Our target is the protein component of bacterial ribonuclease P: MIHVGERVRYFFRKENRVKRRADFLDAYAHGKSYRRRGVHVFIRERESPDLPTRLGITVTRKVGRAVVRNRLKRVVREVFRLALPRLKSGFTVIVNVGPAATQMTFHELQAELHSVWTQARIWKDDDSAEN

Our starting design is a 64-residue minibinder: MTVEELLEKYSPDTIELLIAMYLAMNGLREEDYSEEELLEMVAKYLASEYEVEFYDEEGEEYFQ

Predicted complex (target, then binder):
Amino acid sequence: MIHVGERVRYFFRKENRVKRRADFLDAYAHGKSYRRRGVHVFIRERESPDLPTRLGITVTRKVGRAVVRNRLKRVVREVFRLALPRLKSGFTVIVNVGPAATQMTFHELQAELHSVWTQARIWKDDDSAEN
Amino acid sequence: MTVEELLEKYSPDTIELLIAMYLAMNGLREEDYSEEELLEMVAKYLASEYEVEFYDEEGEEYFQ
């Protein structure tokens, strides 16, 4: 398949990029905003609740050098991946990473993001005894 | 950066995304501004933020 031709590979990549750009645009234009230390999160319902919940990450270069930005991307992705089995489907989640995040540990960033998931009511189990 | 520099550096699709992000971050509505005002706002923002990068859950950068 991948060896059918570069046009086929380019076509699939271009379609994927158009769809993912639309996800970012929709979340920014119509999503709900949640501000936390180090992160600004936007959450939008997808067109169907059966679609998988997806993550987007936005980082400015002012945040730091590449190694710092890559660490923060990895932390946000890992926090999301660890929570995903317990999150509702059907959402687009965009995490804007700000400079304050550079001063935060994994667990601090996780706590902030989990606080957003709770406020946005995207946990599958809202009746947790942890209330 | 200037608006001219912004338009030379980024594709129209990327500029649309940057505008949407800027408006959302500041609680602003697109209908309240002209295209020229939006471009000036984003160009000024990027002067202080340098560049913005967008990634998916797999770490692929999809927009330039």
């Amino acid at each position: 398949m991948i060896h059918v031709g570069e046009r086929v590979r380019y076509f699939f990549r271009k379609e994927n990029r158009v769809k993912r750009r639309a996800d970012f645009l929709d979340a920014y234009a119509h999503g709900k905003s949640y501000r936390r230390r180090g992160v600004h999160v936007f959450i939008r319902e997808r067109e169907s609740p059966d679609l998988p919940t997806r993550l987007g990450i936005t980082v400015t270069r002012k945040v730091g050098r590449a190694v710092v930005r890559n660490r923060l991307k990895r932390v946000v992705r890992e926090v999301f991946r660890l929570a995903l089995p317990r999150l509702k489907s059907g959402f687009t989640v965009i995490v804007n990473v700000g400079p304050a995040a550079t001063q935060m540990t994994f667990h601090e960033l996780q706590a902030e993001l989990h606080s957003v998931w709770t406020q946005a009511r995207i946990w599958k189990d809202d009746d947790s005894a942890e209330n | 950066m200037t608006v001219e520099e912004l338009l030379e550096k980024y594709s129209p699709d990327t500029i649309e995304l940057l505008i949407a992000m800027y408006l959302a971050m500041n609680g602003l509505r697109e209908e309240d501004y002209s295209e020229e005002e939006l471009l000036e706002m984003v160009a000024k923002y990027l002067a202080s933020e340098y560049e913005v990068e967008f990634y998916d859950e797999e770490g692929e950068e999809y927009f330039q």

The site has two parts. The binder's second helix lies against a hydrophobic patch formed by target Phe24, Leu25, Tyr28 and Phe42. The binder's acidic tail pairs a short strand with the target backbone around Val59, amid arginines and lysines. All the structures and outcomes we will discuss come from computation, and none from experiment. We make each new design from the best so far, which we call the working design.

## Design 1: positions 30 and 55

We begin with two loop substitutions, glutamate 30 to proline and tyrosine 55 to aspartate. This variant is expected to bind more strongly than the start.

Position 30 makes no lasting contact in either form. Tyr55 rested against target Lys73 and shared a backbone hydrogen bond with target Ile57. Asp55 keeps both, packs against Ile57, and adds salt bridges to target Lys73 and Arg77. Matching that positive charge is the likely benefit, although the substitutions are not tested separately. The pose also shifts, bringing binder Met25 onto target Phe42. We carry both forward.

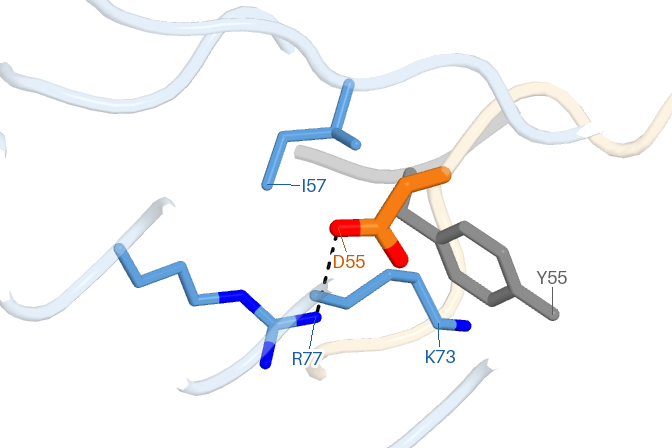
Tyrosine 55 to aspartate, with the old side chain in gray, the new one in orange, and target Ile57, Lys73 and Arg77 in blue. Here and below, any dashes link polar atoms that lie close in one sampled model; the description keeps to bonds found in a majority of the models.

## Design 2: positions 52 and 55

Next come valine 52 to isoleucine, in the strand, and aspartate 55 to tryptophan. The model suggests that they leave affinity far lower than before.

It cannot place this binder reliably, so we have only the old contacts to go on. Val52 merely grazed the target, whereas Asp55 made salt bridges that a bulky, neutral tryptophan cannot. That is a plausible cause, though isoleucine may contribute. We keep neither.

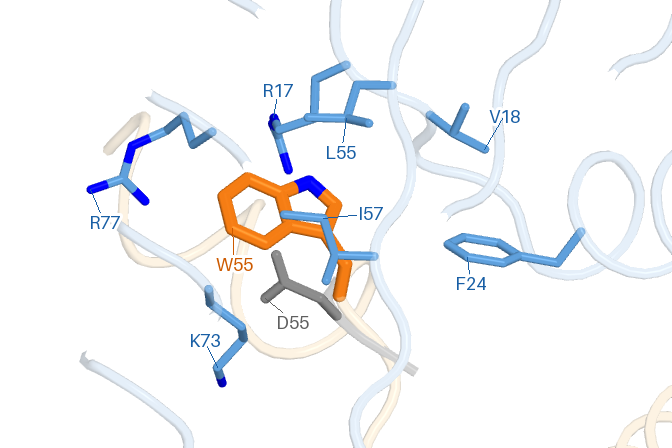
Aspartate 55 to tryptophan, among target residues including Ile57, Lys73 and Arg77.

## Design 3: position 13

In the second helix, we change aspartate 13 to leucine. Our model estimates that this boosts binding.

Asp13 had no stable partner, while Leu13 lies against target Arg21. We might expect an arginine to prefer the acid, but it also has a hydrocarbon stem, which probably gives leucine a surface to cover. Leu13 joins the working design.

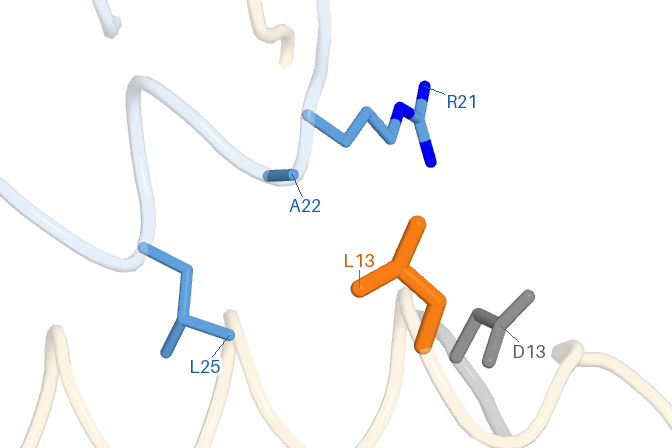
Aspartate 13 to leucine, beside target Arg21, Ala22 and Leu25.

## Design 4: positions 21 and 61

Now we try methionine 21 to phenylalanine, in the second helix, with glutamate 61 to tyrosine, in the tail. Set against the working design, this is predicted to be a much weaker binder.

Phe21 retains methionine's contact with target Tyr28 and also reaches target Thr58. Position 61 only brushes target Arg17 either way. Elsewhere, binder Glu49 loses contacts with target Thr60 and Lys62. The rigid ring may alter how the helix sits, but we cannot separate the substitutions, and both are dropped.

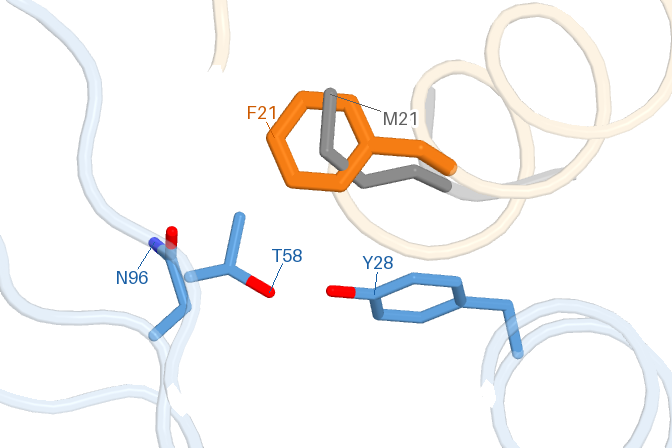
Methionine 21 to phenylalanine, near target Tyr28, Thr58 and Asn96.

## Design 5: positions 21, 50 and 63

Here methionine 21 to glutamine comes with two loop changes, tyrosine 50 to phenylalanine and phenylalanine 63 to tryptophan. We expect much weaker binding from this variant.

No dependable complex emerges. Met21 had leaned on target Tyr28 and Tyr50 on target Arg61, while Phe63 had no regular partner. A polar glutamine may suit the hydrophobic patch poorly, but any of the three could be responsible. The working design stands.

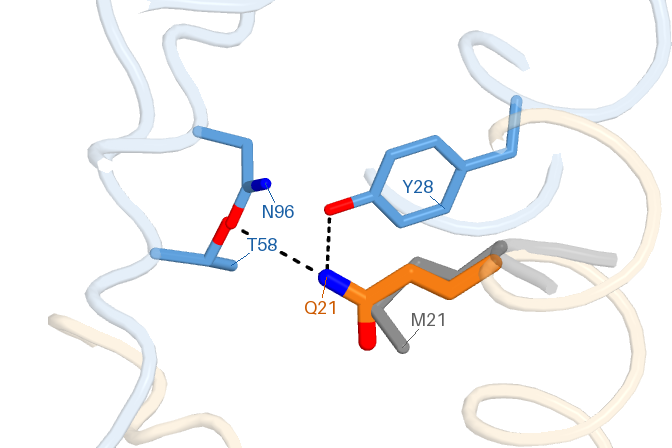
Methionine 21 to glutamine, with target Tyr28, Thr58 and Asn96.

## Design 6: positions 21 and 51

Methionine 21 to phenylalanine returns, paired with glutamate 51 to aspartate, just before the strand. The model suggests that affinity ends up far lower.

Glu51 had packed against target Arg61 and hydrogen-bonded to its backbone. Aspartate keeps the charge with less reach, but the binder's position is too uncertain to tell us what it does. Phe21 now appears in two large losses, which is suspicious without being proof. We discard the pair.

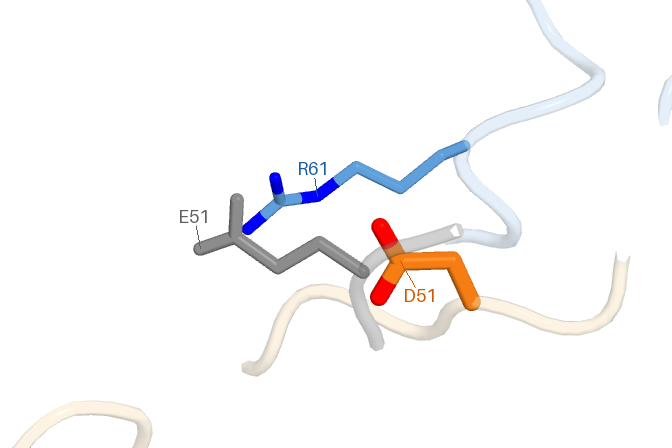
Glutamate 51 to aspartate, next to target Arg61.

## Design 7: position 48

In the third helix, we change serine 48 to alanine. Our model estimates that binding is essentially unchanged.

Both residues only skim target Lys62, so the serine hydroxyl seems to contribute little at this edge of the interface. We stay with serine.

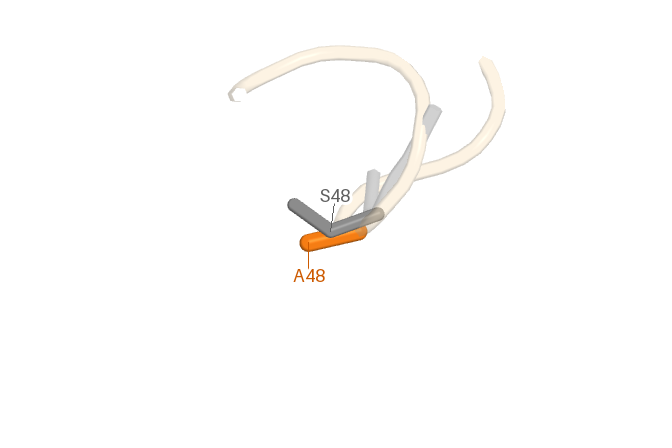
Serine 48 to alanine, with no target residue close enough to be drawn.

## Design 8: position 49

One residue along, we change glutamate 49 to glycine. Compared with the working design, this is predicted to be a roughly equivalent binder.

Glu49 looked important, with a hydrogen bond to target Thr60, a salt bridge to target Lys62, and packing against both. Gly49 makes just a backbone hydrogen bond to Lys62. Meanwhile, binder Tyr50 settles onto target Thr60 and binder Val52 onto target Thr58, which may compensate. So a well-connected side chain can be dispensable. With nothing gained, we retain glutamate.

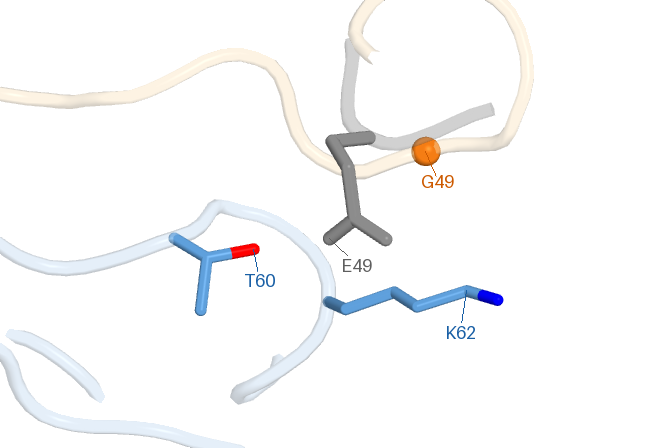
Glutamate 49 to glycine, beside target Thr60 and Lys62.

## Design 9: positions 56, 57 and 58

Three neighbors in the tail change together: aspartate 56 to serine, glutamate 57 to proline and glutamate 58 to leucine. This variant is expected to bind much more strongly than the working design.

Previously, Asp56 formed a salt bridge with target Arg21, Glu57 made a backbone hydrogen bond with target Lys19, and Glu58 had no consistent contact. Now Ser56 hydrogen-bonds to the backbone of Lys19, and all three new residues pack against that lysine. Pro57 also meets target Arg17, and Leu58 meets target Arg20.

Notice that we have removed three negative charges beside a positive loop. Close packing probably serves this loop better than charge alone, and proline may steady the tail, though we cannot divide the credit. All three are carried forward.

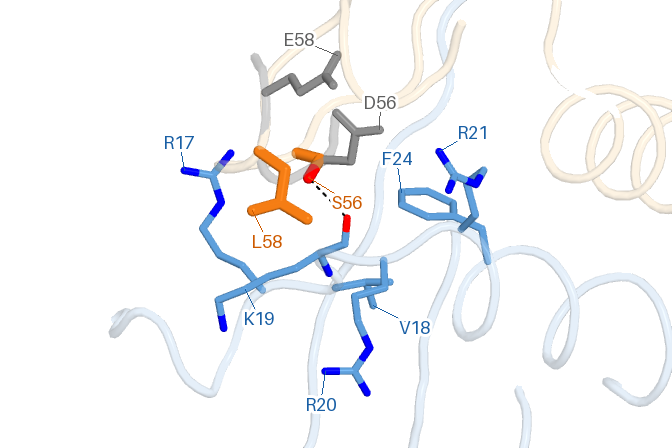
Aspartate 56 to serine and glutamate 58 to leucine, along target Arg17 through Arg21 and Phe24.

## Design 10: positions 24 and 49

We next combine alanine 24 to serine, in the second helix, with glutamate 49 to leucine. The model puts affinity far below that of the new working design.

It finds no convincing arrangement of the complex. Ala24 had nestled against target Tyr28 and Phe42, where a hydroxyl could be unwelcome. Leucine cannot make Glu49's side-chain hydrogen bond to target Thr60, but neither could the tolerated glycine, so that alone is an unlikely explanation. Neither substitution stays.

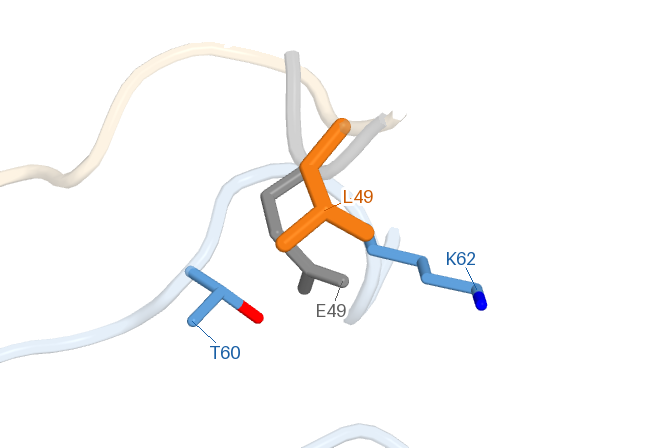
Glutamate 49 to leucine, near target Thr60 and Lys62.

## Design 11: positions 21, 51 and 60

This design has methionine 21 to histidine, glutamate 51 to alanine and, in the tail, glutamate 60 to aspartate. Our model estimates that they sharply diminish binding.

His21 stays against target Tyr28 and even adds a hydrogen bond to it, while Ala51 preserves the backbone bond with target Arg61. The shorter Asp60, however, loses glutamate's salt bridge to that arginine. The lost bridge or the added polarity at position 21 could be the cost. We set all three aside.

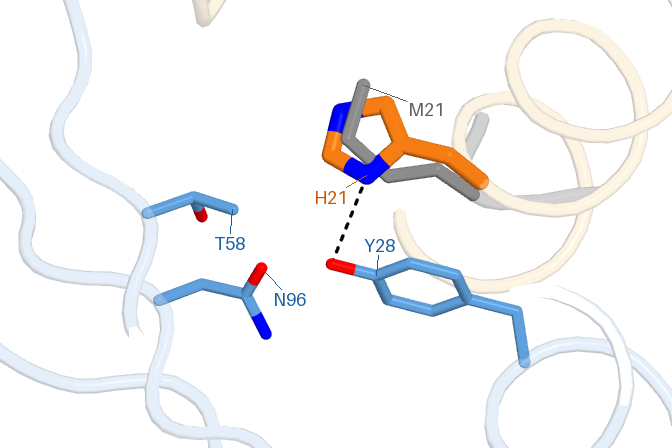
Methionine 21 to histidine, with target Tyr28, Thr58 and Asn96.

## Design 12: positions 13, 48 and 49

Now we take leucine 13 to phenylalanine, serine 48 to lysine and glutamate 49 to aspartate. Against the working design, this is a far weaker binder in the prediction.

Phe13 extends beyond target Arg21 to target Ala22 and Leu25. Lys48 finds no partner, and Asp49 gives up the hydrogen bonds to target Thr60, Arg61 and Lys62. Binder Asp55 also loses salt bridges to target Arg17 and Lys73. Loosening along the tail may outweigh the extra helix packing, and we keep none of these.

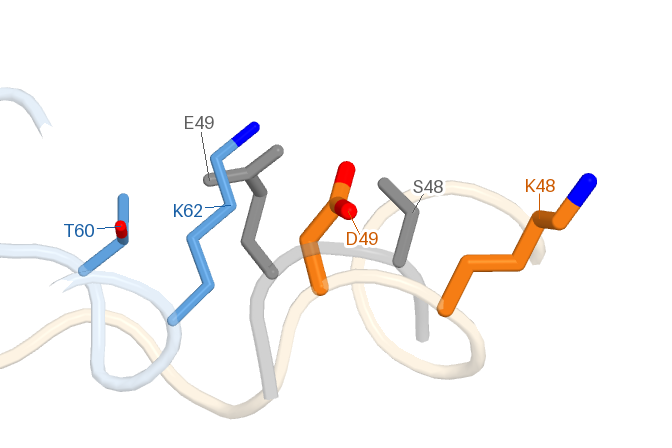
Glutamate 49 to aspartate and serine 48 to lysine, beside target Thr60 and Lys62.

## Design 13: positions 49 and 63

Glutamate 49 to aspartate appears again, this time with phenylalanine 63 to valine. Much weaker binding is expected.

In the current working design, Phe63 rests on target Arg21 and Phe24, which a small valine might not reach. Asp49 is also a suspect, having featured in the previous loss. Without a trustworthy structure we cannot decide, and both are left behind.

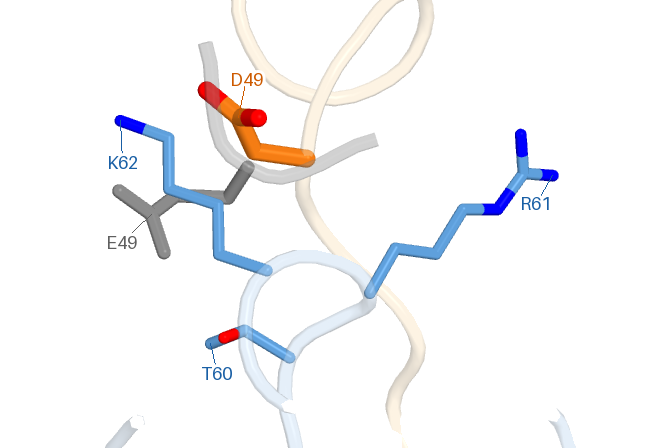
Glutamate 49 to aspartate, with target Thr60, Arg61 and Lys62.

## Design 14: positions 52, 60 and 62

Here we have valine 52 to proline, glutamate 60 to glutamine and tyrosine 62 to phenylalanine. The model suggests that these leave affinity much lower.

Val52 packed against target Thr58 and Thr60, which Pro52 hardly reaches, and proline generally fits poorly in a paired strand. Neutral Gln60 loses the salt bridge to target Arg61. Phe62 stays on target Arg20 and Arg21 and adds target Phe24, but lacks the hydroxyl that bonded to Arg21's backbone. Each could contribute, and none is kept.

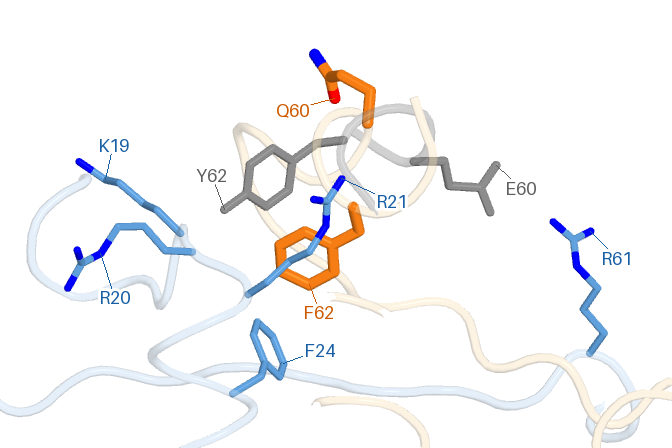
Tyrosine 62 to phenylalanine and glutamate 60 to glutamine, among target residues including Arg20, Arg21, Phe24 and Arg61.

## Design 15: positions 57 and 63

We revert proline 57 to glutamate and change phenylalanine 63 to tyrosine. By our model's estimate, binding falls steeply.

Both positions disengage, 57 from target Arg17 and Lys19, and 63 from target Arg21 and Phe24. Binder Ser56 also loses its hydrogen bond to Lys19. This fits the idea that proline organizes the tail, although tyrosine's added hydroxyl could be disruptive too. Pro57 and Phe63 remain.

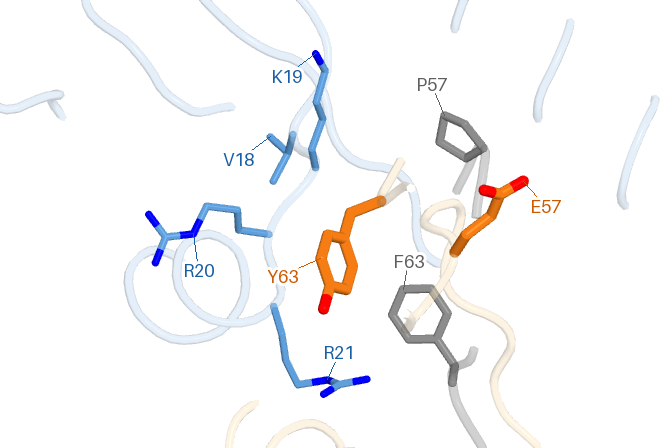
Phenylalanine 63 to tyrosine and proline 57 to glutamate, near target Val18 through Arg21, with the old binder laid onto the new pose.

## Design 16: positions 13, 24 and 52

Next are leucine 13 to aspartate, alanine 24 to glycine and valine 52 to proline. Beside the working design, this variant is modelled as a far weaker binder.

Its placement is too doubtful to give us contacts. Asp13 undoes an earlier gain at target Arg21, glycine removes the methyl group facing target Tyr28 and Phe42, and proline may distort the strand. All are plausible costs, and we adopt none of the changes.

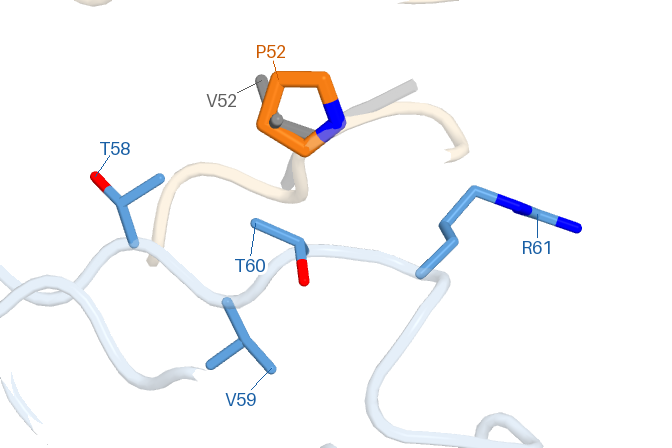
Valine 52 to proline, alongside target Thr58, Val59, Thr60 and Arg61.

## Design 17: positions 51 and 62

We pair glutamate 51 to alanine with tyrosine 62 to histidine. This variant is expected to bind much more weakly.

Ala51 still makes the backbone hydrogen bond to target Arg61. His62, though, loses all of tyrosine's packing and hydrogen bonding at target Arg20 and Arg21. That points toward the smaller, more polar ring, but Ala51 also appeared in an earlier loss and cannot be cleared. The working design is unchanged.

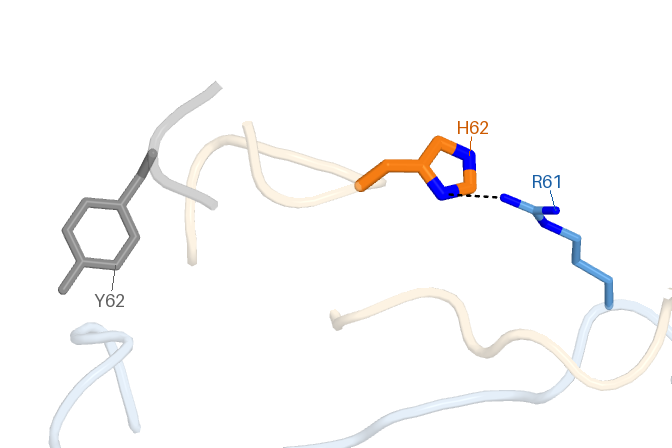
Tyrosine 62 to histidine, with target Arg61 drawn and the old binder laid onto the new pose.

## Design 18: positions 21 and 53

Now methionine 21 to phenylalanine accompanies glutamate 53 to glutamine, in the strand. The model suggests that affinity is far lower than before.

Glu53 paired with the backbone of target Val59 and formed salt bridges to target Arg69 and Lys73. Glutamine has a similar shape but no charge for those bridges. No reliable complex is predicted, and Phe21 is already suspect, so the cause stays open. We keep neither substitution.

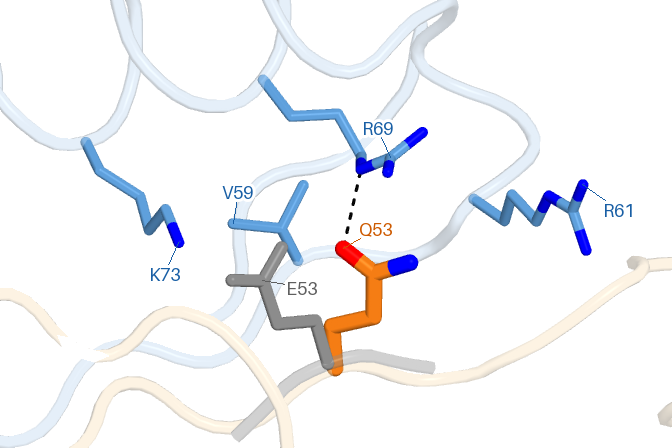
Glutamate 53 to glutamine, near target Val59, Arg61, Arg69 and Lys73.

## What this target wants

The best overall is design 9: MTVEELLEKYSPLTIELLIAMYLAMNGLRPEDYSEEELLEMVAKYLASEYEVEFDSPLGEEYFQ

It carries Leu13, Pro30, Asp55, Ser56, Pro57 and Leu58. Its interface is modelled with confidence, and its predicted binding is far stronger than at the start.

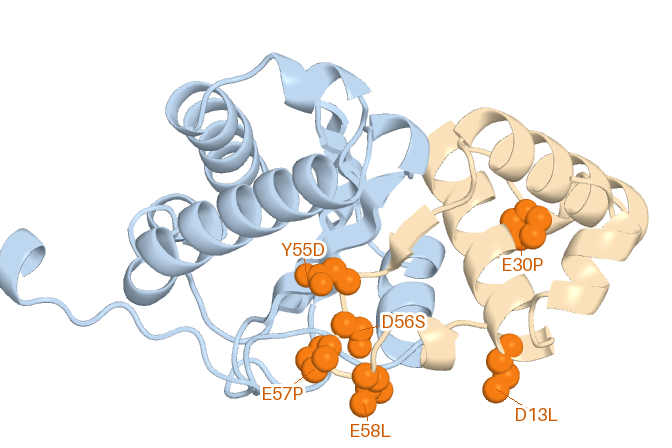
The whole final complex, with the target in pale blue, the binder in pale orange, and side chains that differ from the start as orange spheres.

On the binder's second helix, the predictions favor nonpolar side chains: leucine at 13 against target Arg21, with binder Leu17, Met21, Ala24 and Met25 covering the patch around target Tyr28 and Phe42. Along the strand, they favor intact backbone pairing, packing from binder Val52 and Phe54, and acids at 53 and 55 facing target Arg69, Lys73 and Arg77.

Farther down the tail, they prefer serine, proline and leucine at 56 to 58 over a run of acids. Binder Glu60 reaches target Arg61, and binder Tyr62 and Phe63 gather around target Arg21. Positions 48 and 49 each tolerate a smaller residue, at least before the tail is changed.

The things to avoid are less certain, because every large loss involves several substitutions. Still, the predictions argue against replacing Met21 or Ala24, putting aspartate at 49 or proline in the strand, removing the charge at 53 or 55, and altering the rings at 62 and 63. On this very basic surface, they favor acids where the strand holds them beside a partner, and close packing along the target's loop from Arg17 to Arg20.